User: How does this antibody Fv sit on its target, the clostridial sporulation protein YqfC?

Target: MSWEPKKTAVSALGLPRDVILGDVLISFVGRSQVNVENYRSILIYTDTLIKLQARNCKVVIHGARLKIDYYTAEEMKITGQVGSLEFET

Starting design: VH: EVQLQQSGPELVKPGASVKISCKASGYDITESAMNWVKQSHGKSLEWIGDILPSVDLTSYNQKFKARATLTVDKSSSTAYMELRSLTSEDSAVYYCVKINFDIDRGRLIAVWGTGTTVTVSS VL: DIVMTQSPASLAVSLGQRATISCRASKSLTHRGRNKLHWYQQKPGQPPKLLIYLASKLYSGVPVRFSGSGSGTDFTLNIHPVEEEDVATYYCQHRGRTQLTFGSGTKLEIK

Predicted starting complex, target first:
């Protein structure tokens, strides 16, 4: 089985990276909001610590008055006073 | 194989409450959100809410928020939906539904329970 | 909240012909290239079953005569050729940030 590498490479490169690889996507609105996409599960949820399982890492968010404002199977919105975010392998 | 077995039919009086069970097998009930859906005789499907058992987090359709309570007993792998202050409009089939997204395979998974018929007598 | 409108409410199709079912959303359901609209089939007396996810991807075990298309606000389910076992009601579904919403349903019959 063979196919043209150029077409295949262009097609693969034409897709958003998160669609192909399932990488966790994290975005911030200052220190008051964190949006997380492509997480697998919520491991810990307290008002000072939120820990999420992603494909290749864990995402650990420290802060105060942390709240998951909404979640779906694919994304969540975290509000509160965000102190730090770190990755664990 | 993932299976969701619901409790049997209920006949209740107006003003009463009902608590429907949904026993999960074939997976760890804490792995994904459990959803509840109402299907009226006119065939419309309405989402009641969901519960994420690992962190006991719930979301509700505002229509049901004042009257519905979702819980999970992790030790028995059983989800519950309680609906209070019943009226004839609550006569319906109620489903539990496991809905999750398998990131590794890029696919949605949806498994529906067997359904529980609730009849509110006048 | 997102409103989803299905059309037609019912249709009758001869065996072997094409059935086309539409779902229109009040807001775009496309996010980062994902079309977050799903189709379910409910045969009489049974719970719904997932048929197509992310607008166009067939769920495991679904015959290839089912296909989905669309993006943004307009989505279509096609069944070709229609077979007798396809008598069912079809629902579109979307999960938004705070609400999970179903379309009103489309009943397919054999004429």
């Amino acid at each position: 089985m063979s196919w043209e590498p150029k077409k295949t490479a262009v097609s693969a490169l034409g897709l958003p990276r998160d669609v192909i690889l399932g990488d966790v996507l994290i975005s911030f609105v200052g220190r008051s909001q964190v949006n997380v996409e492509n997480y697998r599960s919520i491991l810990i949820y307290t008002d000072t610590l939120i820990k999420l399982q992603a494909r290749n890492c864990k995402v650990v968010i420290h802060g105060a008055r942390l709240k998951i404002d909404y979640y779906t199977a694919e994304e969540m919105k975290i509000t509160g006073q965000v102190g730090s975010l770190e990755f664990e392998t | 194989e993932v299976q969701l077995q619901q409790s049997g039919p209920e006949l209740v009086k107006p003003g009463a409450s009902v608590k429907i069970s949904c026993k999960a097998s074939g997976y760890d009930i804490t792995e994904s959100a459990m959803n509840w859906v109402k299907q009226s005789h006119g065939k419309s499907l309405e989402w009641i809410g969901d519960i994420l058992p690992s962190v006991d987090l719930t979301s509700y359709n505002q229509k049901f928020k004042a009257r519905a309570t979702l819980t999970v007993d992790k030790s028995s792998s059983t989800a519950y939906m309680e609906l209070r202050s019943l009226t004839s409009e609550d006569s319906a089939v109620y489903y539990c539904v496991k809905i999750n997204f398998d990131i590794d395979r890029g696919r949605l998974i949806a498994v529906w329970g067997t359904g529980t018929t609730v009849t509110v007598s006048s | 909240d997102i409103v989803m409108t299905q059309s037609p409410a019912s249709l009758a199709v001869s065996l072997g012909q094409r059935a086309t079912i539409s779902c229109r959303a009040s807001k775009s359901l496309t996010h980062r290239g994902r079309n977050k609209l799903h189709w379910y089939q409910q045969k009489p007396g049974q719970p719904p079953k997932l048929l197509i996810y992310l607008a166009s991807k067939l769920y495991s075990g679904v015959p290839v005569r089912f296909s989905g298309s669309g993006s943004g606000t307009d989505f279509t389910l096609n069944i070709h050729p229609v077979e007798e076992e396809d008598v069912a009601t079809y629902y579109c579904q979307h999960r938004g940030r705070t609400q999970l919403t179903f379309g009103s349903g489309t009943k397919l019959e054999i004429k």

Advisor: All structures and binding outcomes here are computed predictions, not measurements. Numbering runs sequentially along each chain, without an antibody scheme. H: and L: mark the heavy and light chains; unprefixed residues are the target's.

In CDR-H2, H:Leu52, H:Val55 and H:Leu57 cover a hydrophobic patch of Ile42, Tyr45, Ile68 and Tyr71, while H:Asp50 hydrogen-bonds to Tyr71. In CDR-H3, H:Asp104 pairs with Arg40 and Arg55. The light chain meets the acidic Glu37, Glu74 and Glu75 with L:Arg32, L:Lys36 and L:Arg97, respectively. This design is the first incumbent, the running best against which candidates are judged.

User: What does L:R34N/L:G96Y/L:R97W do?

Advisor: Predicted binding is much weaker. The changes remove L:Arg34, which bonds to Asn38, and L:Arg97, which engages Tyr70 and Glu75, while adding bulky rings to CDR-L3. No reliable pose emerges, so crowding is only a guess.

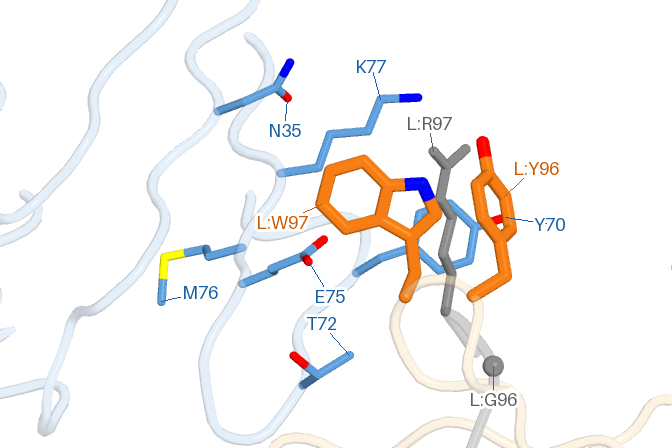
L:R97W/L:G96Y near target Tyr70, Thr72 and Glu75, with old side chains gray, new ones orange and target residues blue. Throughout, dashed lines are the polar contacts of just the one model drawn; only those that persist from model to model count as bonds in the text.

User: And H:V55I/H:F101Y/L:R34P?

Advisor: This is computed to be highly unfavorable. In the incumbent, H:Val55 rests on Ile42 and Tyr45, and H:Phe101 on Glu74. Both grow, and proline replaces the arginine that reaches Asn38. The complex is too uncertain to show which matters.

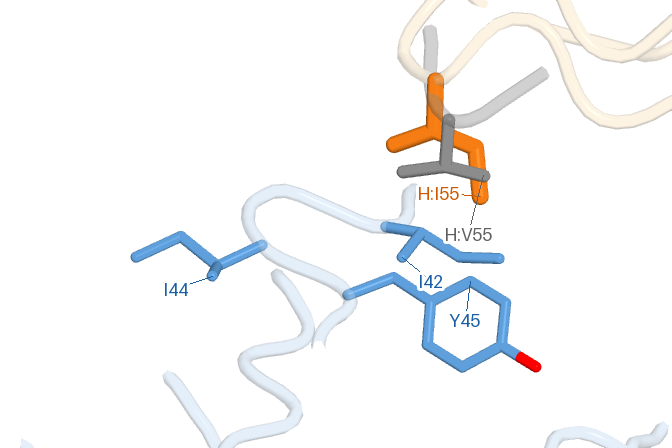
H:V55I beside target Ile42, Ile44 and Tyr45.

User: How about H:N100A/L:G96S/L:R97Y?

Advisor: It is predicted to diminish binding. L:Tyr97 lies against Tyr70 without arginine's polar bonds, L:Ser96 only grazes Thr72, and H:Ala100 loses a faint touch on Ala73. L:Arg32 stops packing against Glu37, but L:Lys36 takes over the Glu75 salt bridge, leaving no clear cause.

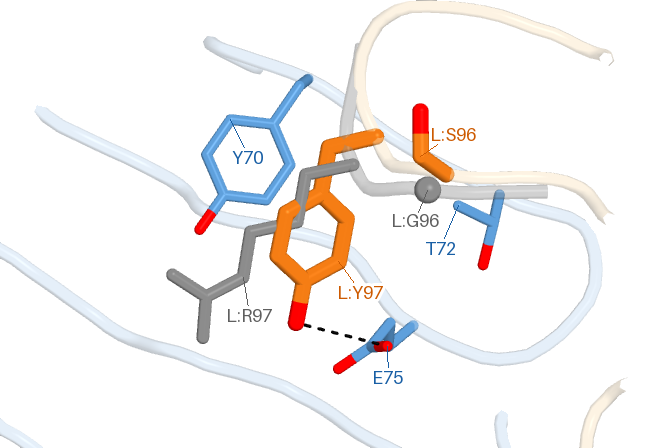
L:R97Y/L:G96S with target Tyr70, Thr72 and Glu75.

User: What happens with H:V55Y/L:R32L/L:T98M?

Advisor: Predicted binding is far weaker, with no dependable placement. Tyrosine may be too large for valine's spot on Ile42 and Tyr45, and leucine cannot reproduce the salt bridge to Glu37. The original L:Thr98 only brushes Tyr70.

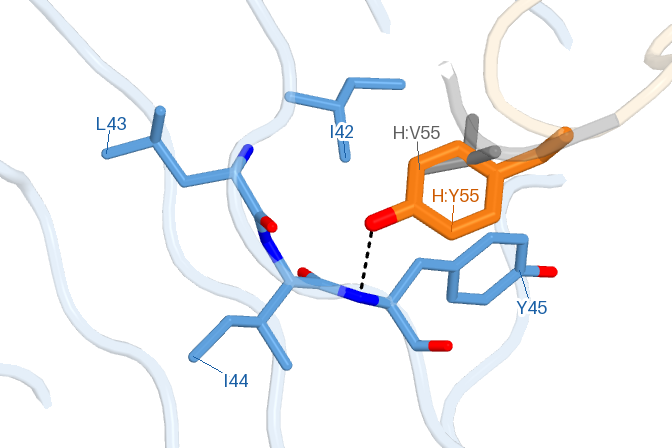
H:V55Y with target Ile42, Leu43, Ile44 and Tyr45.

User: And H:V55L/H:D104Q/L:R34A?

Advisor: The candidate is predicted to be strongly deleterious. It enlarges H:Val55, removes the arginine at Asn38 and neutralizes the partner of Arg40 and Arg55. Lost charge pairing is plausible, though no trustworthy structure confirms it.

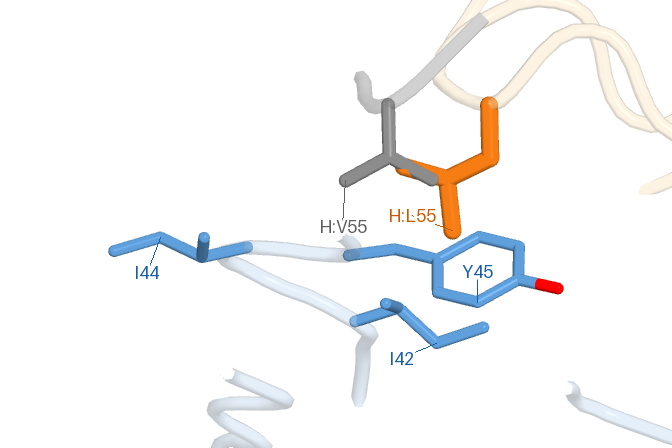
H:V55L near target Ile42, Ile44 and Tyr45.

User: What about H:A33I/H:I103V/L:R97P?

Advisor: This is predicted to boost binding and becomes the incumbent. H:Ile33 reaches Tyr71 and Thr72, where alanine has no lasting contact. H:Val103 keeps Asn38 and Arg40, trading Tyr39 for Gly22. L:Pro97 rests on Tyr70 without arginine's polar bonds, and L:Lys36 picks up Glu75. Extra nonpolar burial around Tyr71 may help, but no change is tested alone.

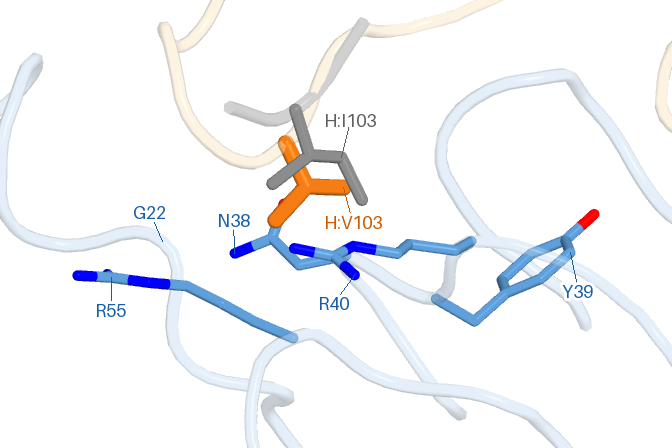
H:I103V among target Gly22, Asn38, Tyr39 and Arg40.

User: From there, what does H:D50F/L:H31N/L:P97Y give?

Advisor: Much weaker predicted binding. Phenylalanine cannot make aspartate's hydrogen bond to Tyr71, the histidine bonding to Glu37 is replaced, and a large ring succeeds proline at Tyr70. The new contacts are too uncertain to describe.

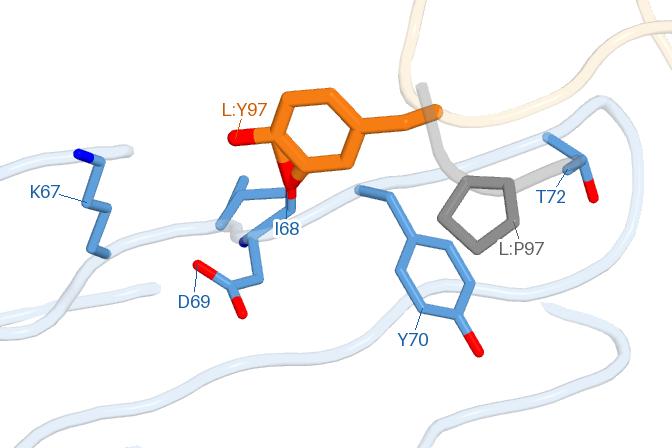
L:P97Y near target Ile68, Asp69 and Tyr70.

User: And H:F101H/L:K57T/L:P97F?

Advisor: The combination is computed to be unfavorable, which the contacts don't explain. H:His101 keeps Ala73 and Glu74 and adds Asn38, L:Phe97 still meets Tyr70, and L:Arg34 gains a salt bridge to Glu37. Neither L:Lys57 nor its replacement steadily touches the target.

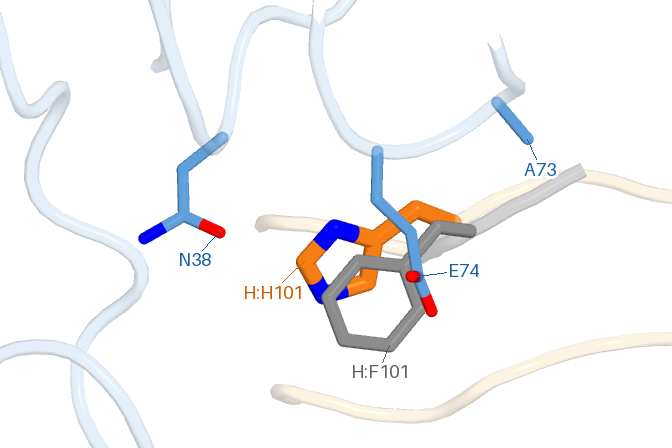
H:F101H beside target Asn38, Ala73 and Glu74.

User: How does H:F101D/L:R95G/L:P97N fare?

Advisor: It is predicted to diminish binding sharply, leaving no credible pose. Aspartate may repel Glu74, which phenylalanine lies against. Glycine lacks the side chain that bonds to the Tyr71 backbone, and asparagine offers Tyr70 a more polar surface than proline.

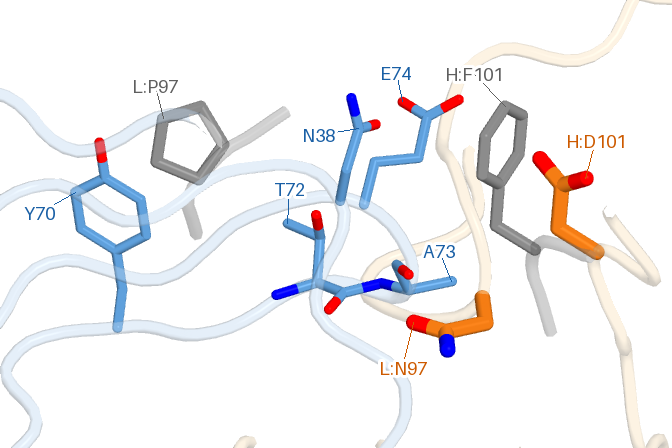
H:F101D/L:P97N laid onto the incumbent's pose, near target Tyr70, Ala73 and Glu74.

User: What about H:I99V/H:F101W/L:R34K?

Advisor: Predicted binding is stronger, so all three carry forward. H:Trp101 keeps the Ala73 and Glu74 packing and hydrogen-bonds to Asn38, while L:Lys34 leaves Asn38 for Asp18. H:Val99, like isoleucine, just grazes Ala73. Elsewhere, H:Val103 adds Tyr39 and Arg55, and L:His31 switches from Glu37 to Glu75. Tryptophan's broad ring and NH donor plausibly suit this partly polar site, though the credit is shared.

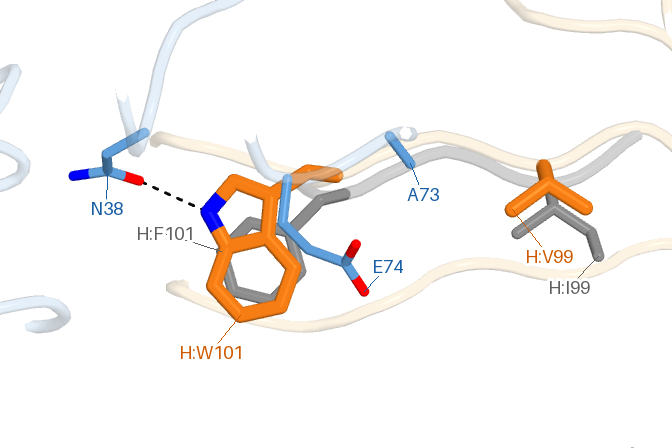
H:F101W/H:I99V with target Asn38, Ala73 and Glu74.

User: And H:L52R/H:S54R/L:R32S?

Advisor: This is predicted to be deleterious despite new hydrogen bonds. H:Arg52 bonds to Tyr39 and the Thr72 backbone, and L:Ser32 trades Ser27 and Asn35 for Glu37. However, H:Arg54 leans on Leu43 and loses serine's bond to the Ile42 backbone. Placing charge against the hydrophobic patch may cost more than the new bonds repay.

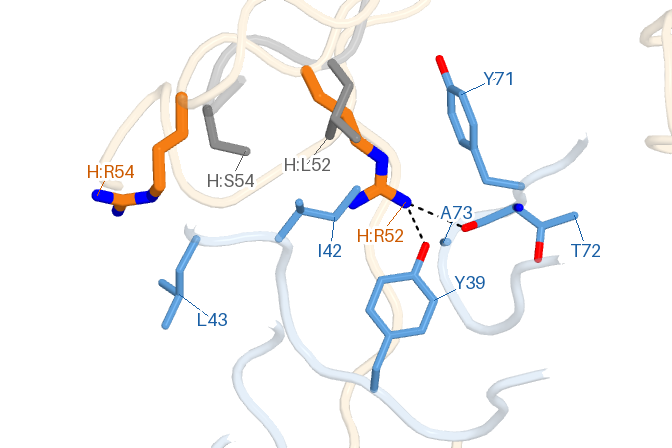
H:L52R/H:S54R near target Tyr39, Ile42, Leu43 and Tyr71.

User: What comes of H:V55L/H:S59L/H:D104S?

Advisor: Predicted binding is far weaker. H:Ser104 loses the Arg40 salt bridge and scarcely reaches Arg55. H:Leu55 lacks valine's contact with Ile44, and H:Leu59 loses a light touch on Tyr71. The hydrogen bonds from H:Asp50 and H:Ser54 also vanish, suggesting disturbed CDR-H2 seating alongside lost charge pairing.

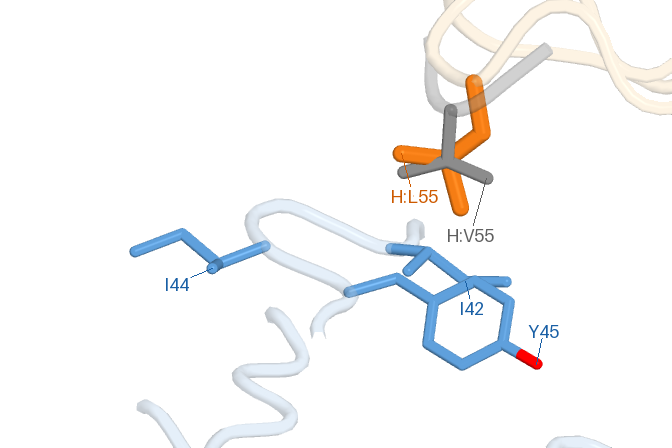
H:V55L against target Ile42, Ile44 and Tyr45.

User: And H:D50W/H:W101F/H:G106W?

Advisor: It is computed to be very unfavorable. H:Trp106 makes new contact with Val19, Gly22 and Asn38, but H:Trp50 and H:Phe101 touch Tyr71 and Asn38 without the former hydrogen bonds. H:Ser54 loses its bond too, and H:Leu57 its Tyr71 packing. The added bulk apparently cannot replace that fit.

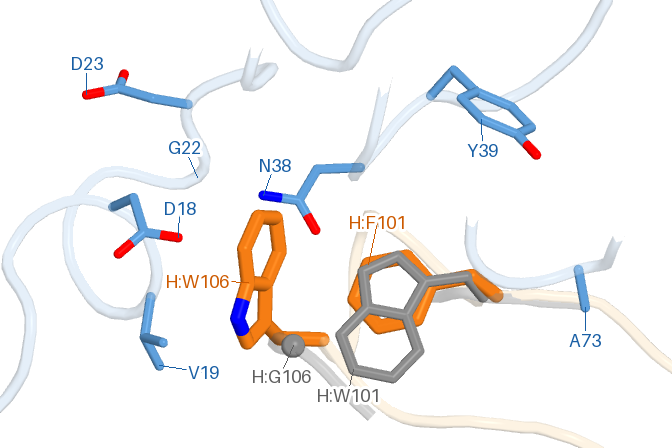
H:W101F/H:G106W with target Val19, Gly22 and Asn38.

User: What does H:L52M/L:T30I/L:Y59A do?

Advisor: The candidate is predicted to be beneficial and becomes the incumbent. H:Met52 meets Ile42 and Tyr71 just as leucine does, and neither light-chain position holds a target contact before or after. Flexible methionine might fit more comfortably, but the contacts don't reveal why the set helps.

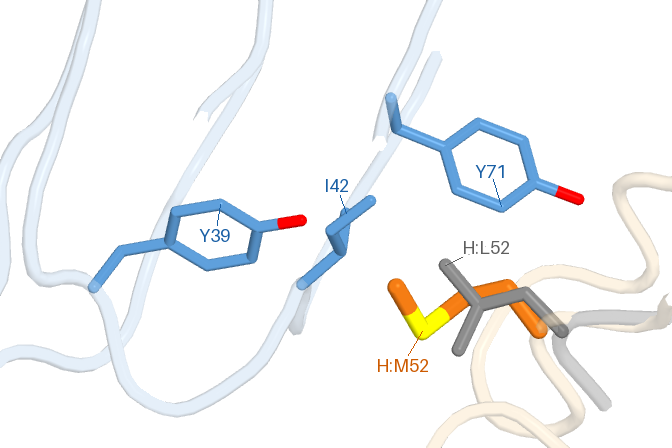
H:L52M beside target Tyr39, Ile42 and Tyr71.

User: How about H:N100A/H:D104K/L:R95T?

Advisor: This is predicted to diminish binding greatly. H:Lys104 forfeits the salt bridges to Arg40 and Arg55, which probably repel it. L:Thr95 loses arginine's hold on Thr72 and the Tyr71 backbone, while H:Ala100 still only brushes Ala73.

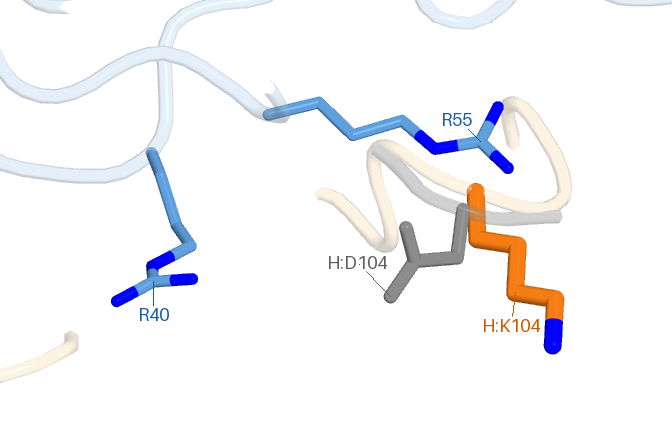
H:D104K near target Arg40 and Arg55.

User: And H:I51L/H:V103I/H:L108P?

Advisor: Predicted binding is weaker. H:Ile103 keeps valine's partners and adds a backbone hydrogen bond with Gly22. H:Leu51 loses marginal contact with Tyr71, as H:Pro108 does with Ala73 and Glu74. L:His31 stops packing against Tyr70, and L:Lys34 moves from Glu37 to Glu74. Proline may distort CDR-H3, but the cause is unresolved.

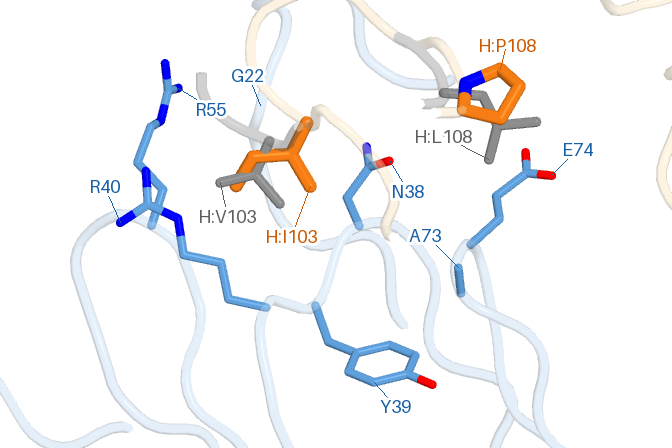
H:V103I/H:L108P with target Gly22, Asn38, Arg40 and Glu74.

User: Which design is best overall?

Advisor: The incumbent, carrying H:A33I/H:L52M/H:I99V/H:F101W/H:I103V and L:T30I/L:R34K/L:Y59A/L:R97P. Its predicted binding is far stronger than the starting design's, and its interface is modelled with confidence.

Final design: VH: EVQLQQSGPELVKPGASVKISCKASGYDITESIMNWVKQSHGKSLEWIGDIMPSVDLTSYNQKFKARATLTVDKSSSTAYMELRSLTSEDSAVYYCVKVNWDVDRGRLIAVWGTGTTVTVSS VL: DIVMTQSPASLAVSLGQRATISCRASKSLIHRGKNKLHWYQQKPGQPPKLLIYLASKLASGVPVRFSGSGSGTDFTLNIHPVEEEDVATYYCQHRGPTQLTFGSGTKLEIK

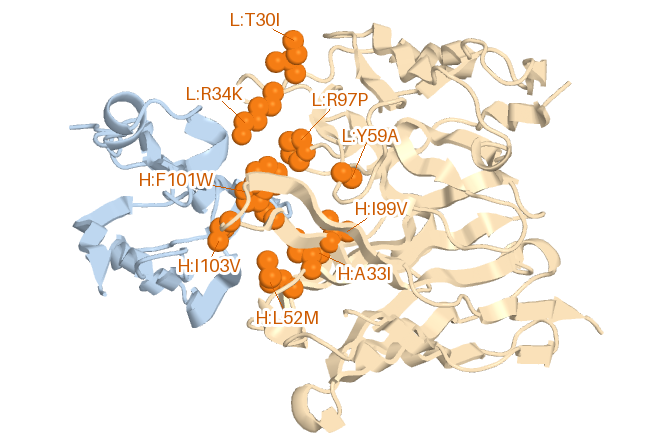
The final complex, with the target pale blue, the binder pale orange and side chains differing from the start as orange spheres.

User: What does this target want from a binder?

Advisor: The predictions favor medium-sized nonpolar side chains over Ile42, Tyr45 and Tyr71, supplied by H:Ile33, H:Met52, H:Val55 and H:Leu57. Hydrogen bonds frame that patch: H:Asp50 to Tyr71, H:Ser54 to the Ile42 backbone and L:Arg95 to the Tyr71 backbone. H:Trp101 offers Asn38 an aromatic donor, H:Val103 packs nearby, and compact L:Pro97 suffices at Tyr70.

They also favor complementary charges: acidic H:Asp104 against Arg40 and Arg55, basic L:Arg32 and L:Lys34 against Glu37, and L:Lys36 against Glu74 and Glu75.

Because changes always come in groups, individual preferences remain inferences. Still, predicted binding is weaker in every candidate that enlarges H:Val55, replaces H:Asp50, H:Asp104 or L:Arg95, removes the positive charge at L:32 or L:34, or puts an aromatic ring at L:97, so those are the changes to avoid.